# Exploring a nanobody interface with a DUF1844 protein

The nanobody covers a largely helical surface of a DUF1844 domain-containing protein from a Flavobacteriales bacterium, where hydrophobic side chains lie among acidic ones. All structures and binding effects here are computed, and experiments might tell a different story.

Target sequence: MNKSDQLFSELLYLLHHNAFNALDKISDSNQSESDLLHVRQLIDMVVMLKDKTAGNLSDELNQIQTMMLSELESKYKQKLKTSKNNESAE

Starting nanobody: QVQLVESGGGSVQAGGSLRLSCAASGYTASKYGNGWFRQAPGKEREGVAALIARFGKTYYADSVKGRFTVSLDNAKNTVYLQMNSLKPEDTALYYCAAARGVASAFLNPRGMDYWGQGTQVTVSA

Predicted starting complex, target first:
């Protein structure tokens, strides 16, 4: 893996780390619209990187990026569904 | 409580093989990102191999590709590292680790949530 690929991998790791941990800390008792918006912005940064780098990533980095997005989008949708249910419970 | 217990370390001559085992309890290994890391004296802990069973993906450091294979036995909840064609530079303390997401794919120690205590691998010329 060349230096540029190593730096890109580190950038993906940082974005994943921040988004995944922020999503993981959101619970039924501490949800806020601003927390969900912040996480959406982090995920959108990964989407933007995927668009900007299309055709220029190694197969391995492209697989990691795709797996990352699948995980984060699924987790975000689950938290968004829980947020809407909590509004009805009040 | 999560517990990871490594075994299978030891001494071997260059060109030899070893299989490390990581018995996991307190979590289902197939639902986590599992990885192997190593640390030689005076060096930083580095990623060796990772398995993201949920996505059927494996990742390896360039220095071990083609020689090492990571796998999972779901029935035993145990992660393995098969190490073939061992070299003296593979000498290190080997750790298994687990992450709740796909972070193990990055082979970055900072992304791991749980660690074993390590097992020594020594490869003599």
């Amino acid at each position: 893996m060349n230096k540029s690929d190593q730096l890109f991998s580190e950038l993906l790791y940082l974005l994943h780390h921040n988004a995944f941990n922020a999503l993981d800390k959101i619970s039924d008792s501490n949800q806020s619209e601003s927390d969900l918006l912040h996480v959406r912005q982090l995920i959108d940064m990964v989407v933007m990187l995927k668009d900007k780098t299309a055709g220029n990533l190694s197969d391995e980095l492209n697989q990691i990026q795709t797996m990352m997005l699948s995980e984060l989008e699924s987790k975000y949708k689950q938290k968004l569904k829980t947020s809407k249910n909590n509004e009805s419970a009040e | 409580q999560v517990q990871l217990v490594e075994s299978g370390g030891g001494s071997v001559q260059a060109g030899g093989s070893l299989r490390l085992s990581c018995a996991a309890s307190g979590y289902t290994a197939s639902k986590y990102g599992n990885g192997w890391f190593r640390q030689a004296p005076g060096k930083e802990r580095e990623g060796v191999a990772a398995l993201i069973a949920r996505f059927g993906k494996t990742y390896y450091a360039d220095s071990v590709k083609g020689r090492f294979t990571v796998s999972l036995d779901n029935a035993k909840n145990t992660v393995y590292l098969q190490m073939n064609s061992l070299k003296p530079e593979d000498t290190a303390l080997y750790y298994c680790a687990a992450a709740r997401g796909v972070a193990s794919a990055f082979l970055n120690p900072r992304g791991m949530d749980y660690w074993g205590q390590g097992t020594q691998v020594t490869v003599s010329a």

Residues are numbered sequentially along each chain, without an antibody numbering scheme. Initially, the nanobody's CDR2 loop lies around target Met67, while CDR3 reaches target Tyr13 and Ile64. Every replacement is in the nanobody, and each mutant is compared with the parent sequence, the best design up to that point.

## 1. Position 111

Alanine in place of Gly111, in CDR3, is predicted to strengthen binding. Glycine only grazes target Tyr13, whereas the added methyl group rests against it, probably filling a small gap. Nanobody Arg100 also gains a hydrogen bond to target Asn21, and nanobody Ala105 meets target Ile64. This mutant becomes the parent sequence.

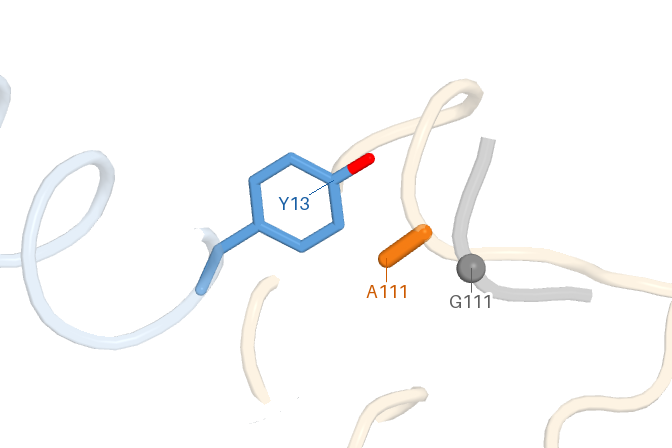
Alanine in place of Gly111 beside target Tyr13, with the old side chain gray, the new one orange and target residues blue. In every panel, a dashed line is a polar contact in that particular model; some don't hold up in repeat predictions, and the text doesn't count them.

## 2. Positions 52, 54 and 111

Valine in place of Ile52, alanine in place of Arg54 and glycine in place of Ala111 are together computed to be unfavorable. Val52 still touches target Met67, but Ala54 gives up a marginal contact with target Glu71, and Gly111 loosens the packing on target Tyr13. Undoing the previous gain may explain part of the loss.

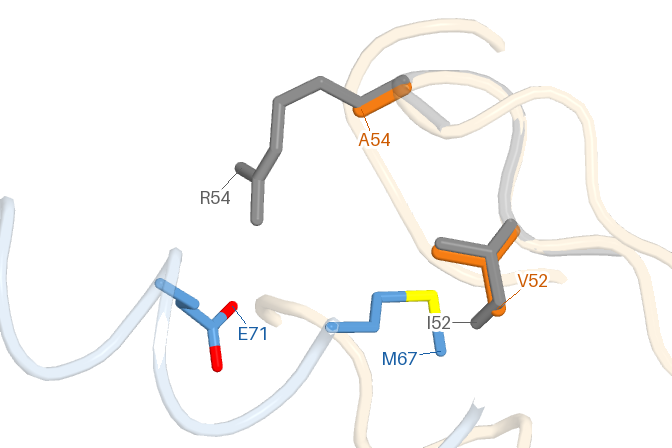
Valine in place of Ile52 and alanine in place of Arg54, with target Met67 and Glu71.

## 3. Positions 105, 106 and 111

A CDR3 mutant with valine in place of Ala105, tryptophan in place of Phe106 and arginine in place of Ala111 is predicted to weaken binding. Val105 stays on target Ile64, Trp106 trades target Tyr13 and His16 for Ser9 and Leu61, and Arg111 adds a salt bridge to target Glu10. However, CDR2 loses packing on target Met67 and Ile64, suggesting that the combined bulk shifts the nanobody.

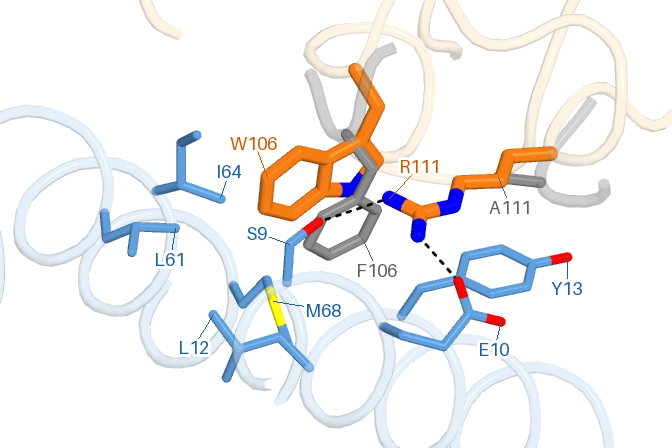
Tryptophan in place of Phe106 and arginine in place of Ala111, with target residues including Glu10, Tyr13 and Ile64.

## 4. Position 57

Asparagine in place of Lys57, in CDR2, is computed to be unfavorable. Lysine's long side chain lies against target Met67, while the shorter asparagine hardly reaches it or target Gln63. Nanobody Phe55 also slips off target Ser70.

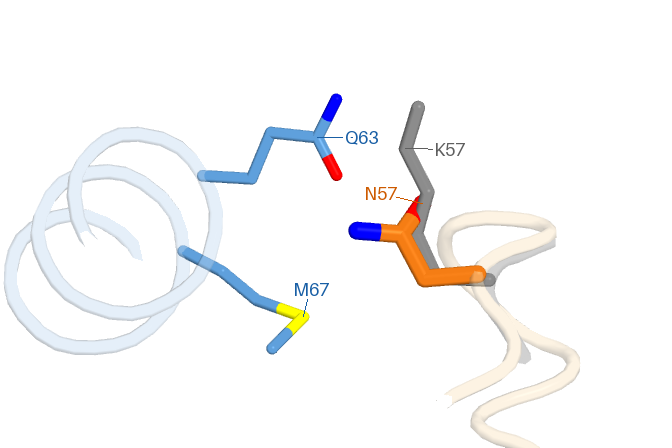
Asparagine in place of Lys57, near target Gln63 and Met67.

## 5. Position 110

With isoleucine in place of Arg110, binding is predicted to weaken sharply. The backbone hydrogen bond to target Tyr13 survives, and isoleucine adds packing there. Yet nanobody Ile52 leaves target Met67, and nanobody Asn108 loses its hydrogen bond to target Glu10. Arginine pairs with that glutamate in the starting model, so its charge may matter.

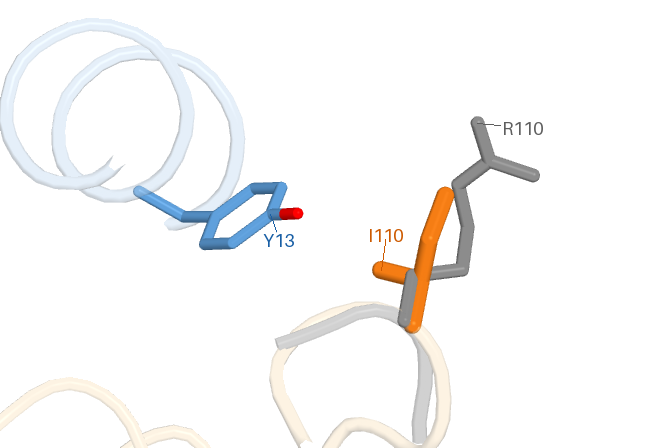
Isoleucine in place of Arg110, beside target Tyr13.

## 6. Position 59

Aspartate in place of Tyr59, in CDR2, is predicted to be damaging. The tyrosine ring lies across target Glu60, Ile64 and Met67. Aspartate forfeits that packing and brings a negative charge close to Glu60, where repulsion is likely.

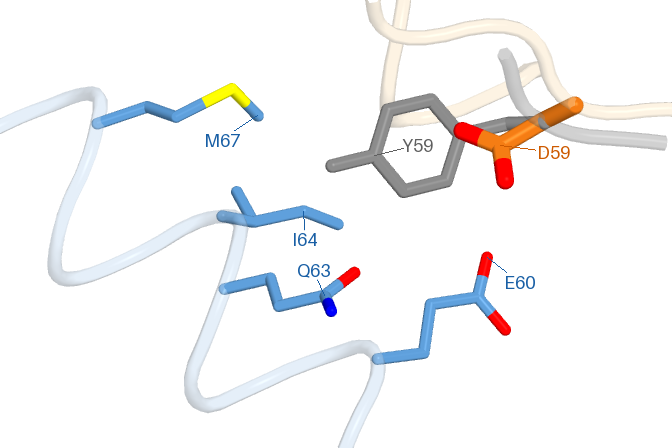
Aspartate in place of Tyr59, with target Glu60, Gln63, Ile64 and Met67.

## 7. Positions 59, 101 and 106

Combining lysine in place of Tyr59, isoleucine in place of Gly101 and aspartate in place of Phe106 is computed to be highly unfavorable. The mutant cannot be placed reliably on the target, so its contacts are unknown. Exchanging both rings that cover target Ile64 for charged groups is a plausible cause, though no replacement is isolated.

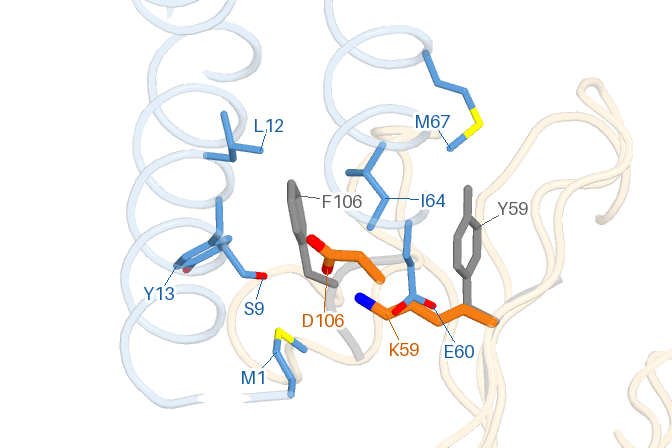
Aspartate in place of Phe106 and lysine in place of Tyr59, laid onto the parent's pose near target Tyr13, Glu60 and Ile64.

## 8. Position 111

Valine in place of Ala111 is predicted to weaken binding. Both residues touch target Tyr13, and although nanobody Phe106 gains target Ser9, nanobody Ile52 loses target Met67. With glycine also faring less well, the space seems sized for a methyl group.

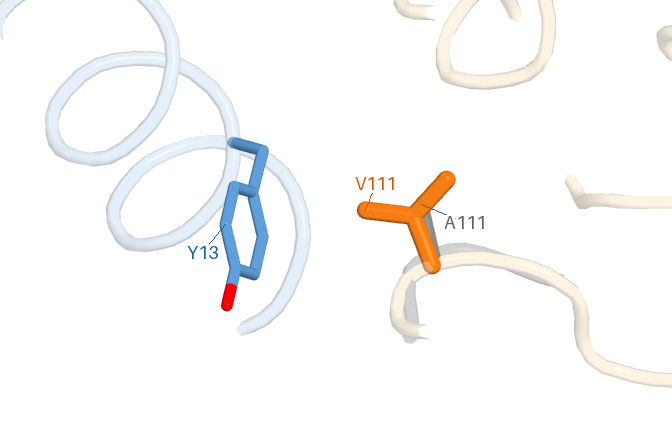
Valine in place of Ala111, against target Tyr13.

## 9. Position 102

Phenylalanine in place of Val102, in CDR3, is predicted to be severely damaging. Valine nestles against target Met67 and Met68 while its backbone hydrogen-bonds to target Glu71. The mutant has no dependable binding arrangement, perhaps because a ring is too large here.

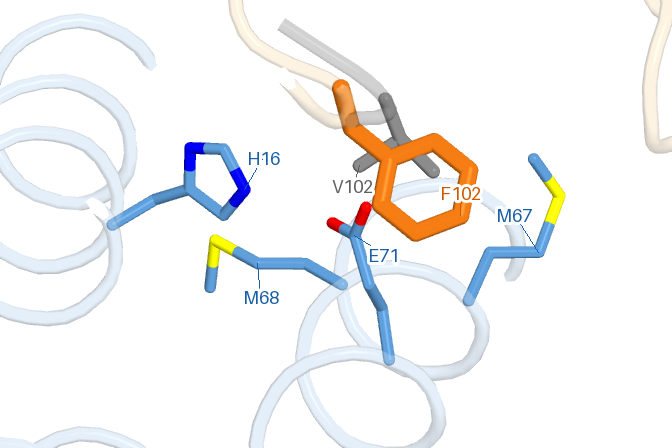
Phenylalanine in place of Val102, with target His16, Met67, Met68 and Glu71.

## 10. Positions 57, 104 and 106

Asparagine in place of Lys57, alanine in place of Ser104 and leucine in place of Phe106 are jointly predicted to be advantageous. Leu106 keeps target Tyr13 and Ile64, exchanging target Leu12 and His16 for Met68, and nanobody Tyr59 gains packing and a hydrogen bond with target Gln63. Asn57 again makes little contact, and position 104 has no lasting contact before or after.

Since Asn57 alone is computed to be unfavorable, leucine's fit is a tempting explanation, but it is untested on its own. All three replacements enter the parent sequence.

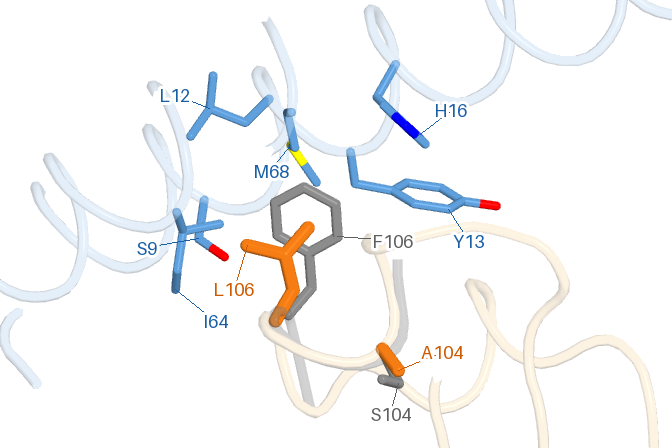
Leucine in place of Phe106 and alanine in place of Ser104, with target residues including Tyr13, Ile64 and Met68.

## 11. Position 59

Phenylalanine in place of Tyr59 is predicted to be tolerated, with essentially no change. The ring remains on target Gln63, Ile64 and Met67, but loses the hydrogen bond to Gln63 and contact with target Glu60, which now pairs with nanobody Lys65. The ring apparently matters more than its hydroxyl. The parent sequence keeps tyrosine.

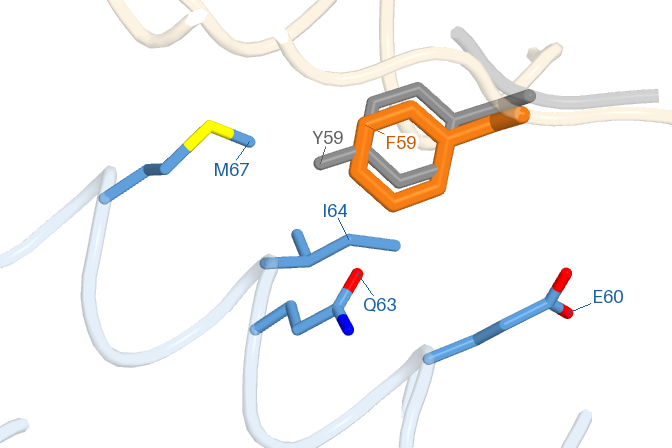
Phenylalanine in place of Tyr59, with target Glu60, Gln63, Ile64 and Met67.

## 12. Position 102

Tryptophan in place of Val102 is computed to be strongly unfavorable. It retains valine's contacts with target Met67, Met68 and Glu71, but CDR2 suffers: Ile52 leaves target Met67, Tyr59 loses packing on target Gln63, and Arg54 loses its salt bridge to target Glu71. The large ring may push that loop away.

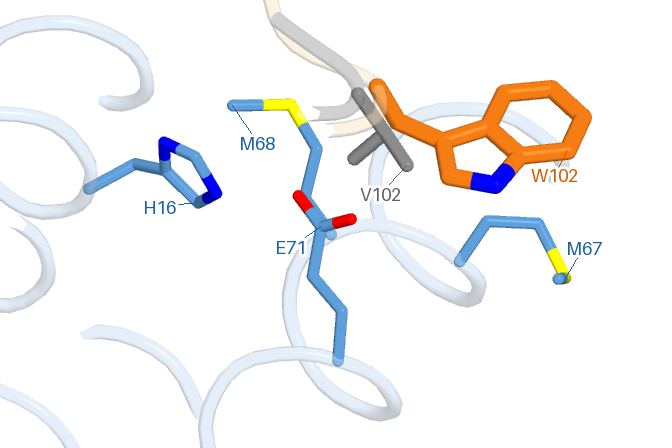
Tryptophan in place of Val102, with target His16, Met67, Met68 and Glu71.

## 13. Position 108

Tryptophan in place of Asn108, in CDR3, is computed to be favorable. A hydrogen bond to target Glu10 gives way to packing across target Ser9, Glu10 and Tyr13, a patch that evidently has room for a broad ring. Nanobody Ala103 also reaches target Tyr13, and nanobody Phe55 meets target Ser70. Trp108 joins the parent sequence.

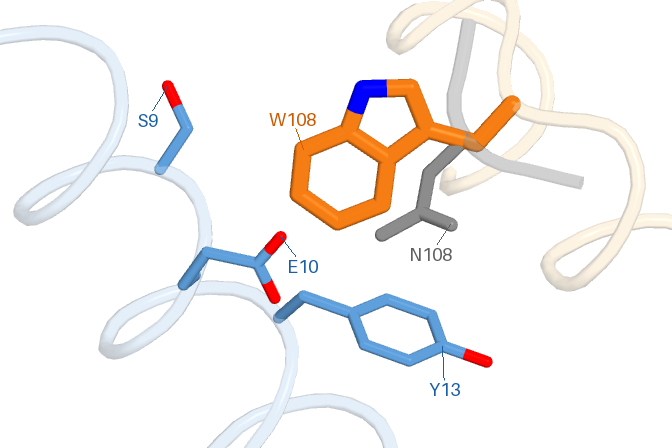
Tryptophan in place of Asn108, with target Ser9, Glu10 and Tyr13.

## 14. Position 57

Glutamine in place of Asn57 is predicted to leave binding about the same. The longer side chain hydrogen-bonds to target Gln63 and rests on it and target Met67, both of which asparagine only brushes. These added contacts bring no clear computed benefit, so asparagine stays.

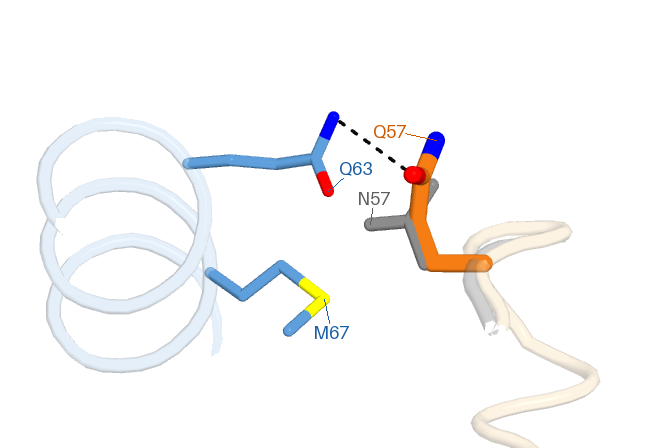
Glutamine in place of Asn57, with target Gln63 and Met67.

## 15. Positions 55, 59 and 102

Together, leucine in place of Phe55, phenylalanine in place of Tyr59 and isoleucine in place of Val102 are predicted to weaken binding greatly. Leu55 keeps target Met67 but loses Ser70, Phe59 loses target Glu60 and the hydrogen bond to target Gln63, and Ile102 preserves valine's contacts. Nanobody Trp108 also leaves target Ser9. Phe59 alone is tolerated in an earlier parent, so suspicion falls on the other two or the combination.

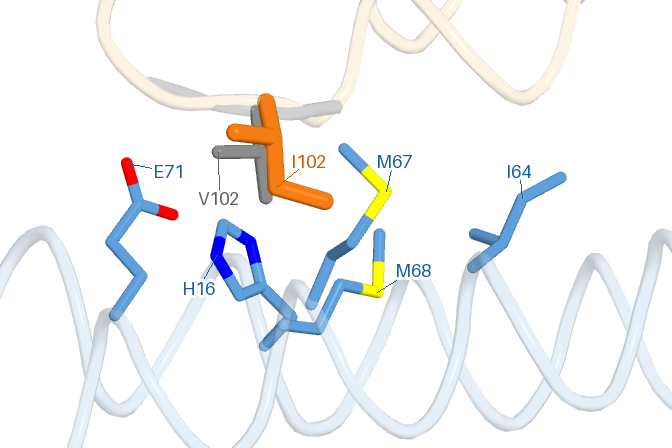
Isoleucine in place of Val102, with target residues including Met67, Met68 and Glu71.

## 16. Position 57

Aspartate in place of Asn57 is predicted to be very damaging. It gains a hydrogen bond to target Gln63, while nanobody Tyr59 loses packing there. The contacts hardly explain so large an effect, but negative charge may suit this acidic surface poorly.

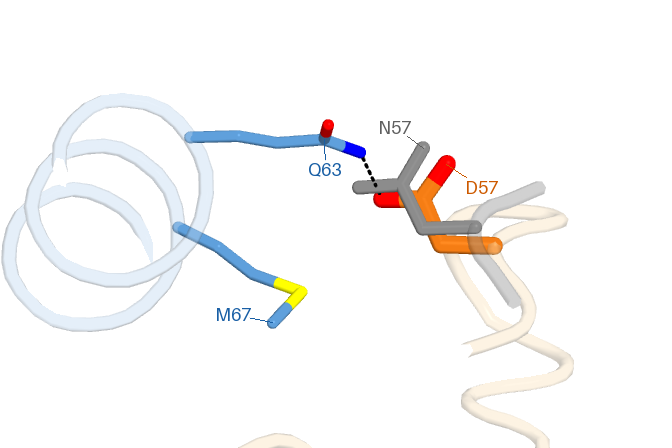
Aspartate in place of Asn57, near target Gln63 and Met67.

## 17. Position 106

Serine in place of Leu106 is computed to be markedly unfavorable. Leucine spans target Tyr13, Ile64 and Met68, whereas the mutant yields no trustworthy model of the complex. A small polar side chain probably leaves this hydrophobic site unfilled.

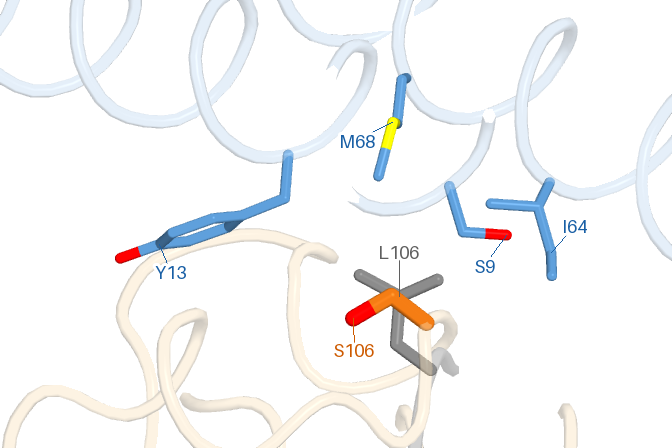
Serine in place of Leu106, with target Ser9, Tyr13, Ile64 and Met68.

## What the target wants from a binder

The best design is mutant 13, carrying Asn57, Ala104, Leu106, Trp108 and Ala111. It is predicted to bind far better than the starting nanobody, with a confidently modelled interface.

Final nanobody: QVQLVESGGGSVQAGGSLRLSCAASGYTASKYGNGWFRQAPGKEREGVAALIARFGNTYYADSVKGRFTVSLDNAKNTVYLQMNSLKPEDTALYYCAAARGVAAALLWPRAMDYWGQGTQVTVSA

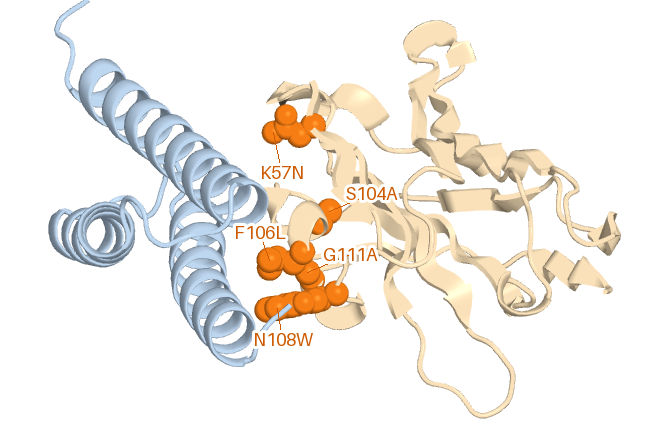
The final complex, with the target pale blue, the nanobody pale orange and side chains that differ from the start as orange spheres.

The predictions favor hydrophobic side chains matched to the available space. Around target Tyr13, that means alanine at nanobody position 111, tryptophan at 108, and a sizeable nonpolar residue such as leucine at 106, which also reaches target Ile64 and Met68. Around target Met67, they favor compact valine at nanobody position 102 and an aromatic ring at 59, supported by Ile52 and Phe55.

Nanobody Arg54, Arg100 and Arg110 pair with target Glu71, Asp24 and Glu10, respectively, although only Arg110 is tested alone. The predictions argue against removing that arginine, placing aspartate at nanobody position 57 or 59, putting rings at 102, or shrinking 106 to serine. They also show that a new local contact may be worth little when contacts elsewhere are lost.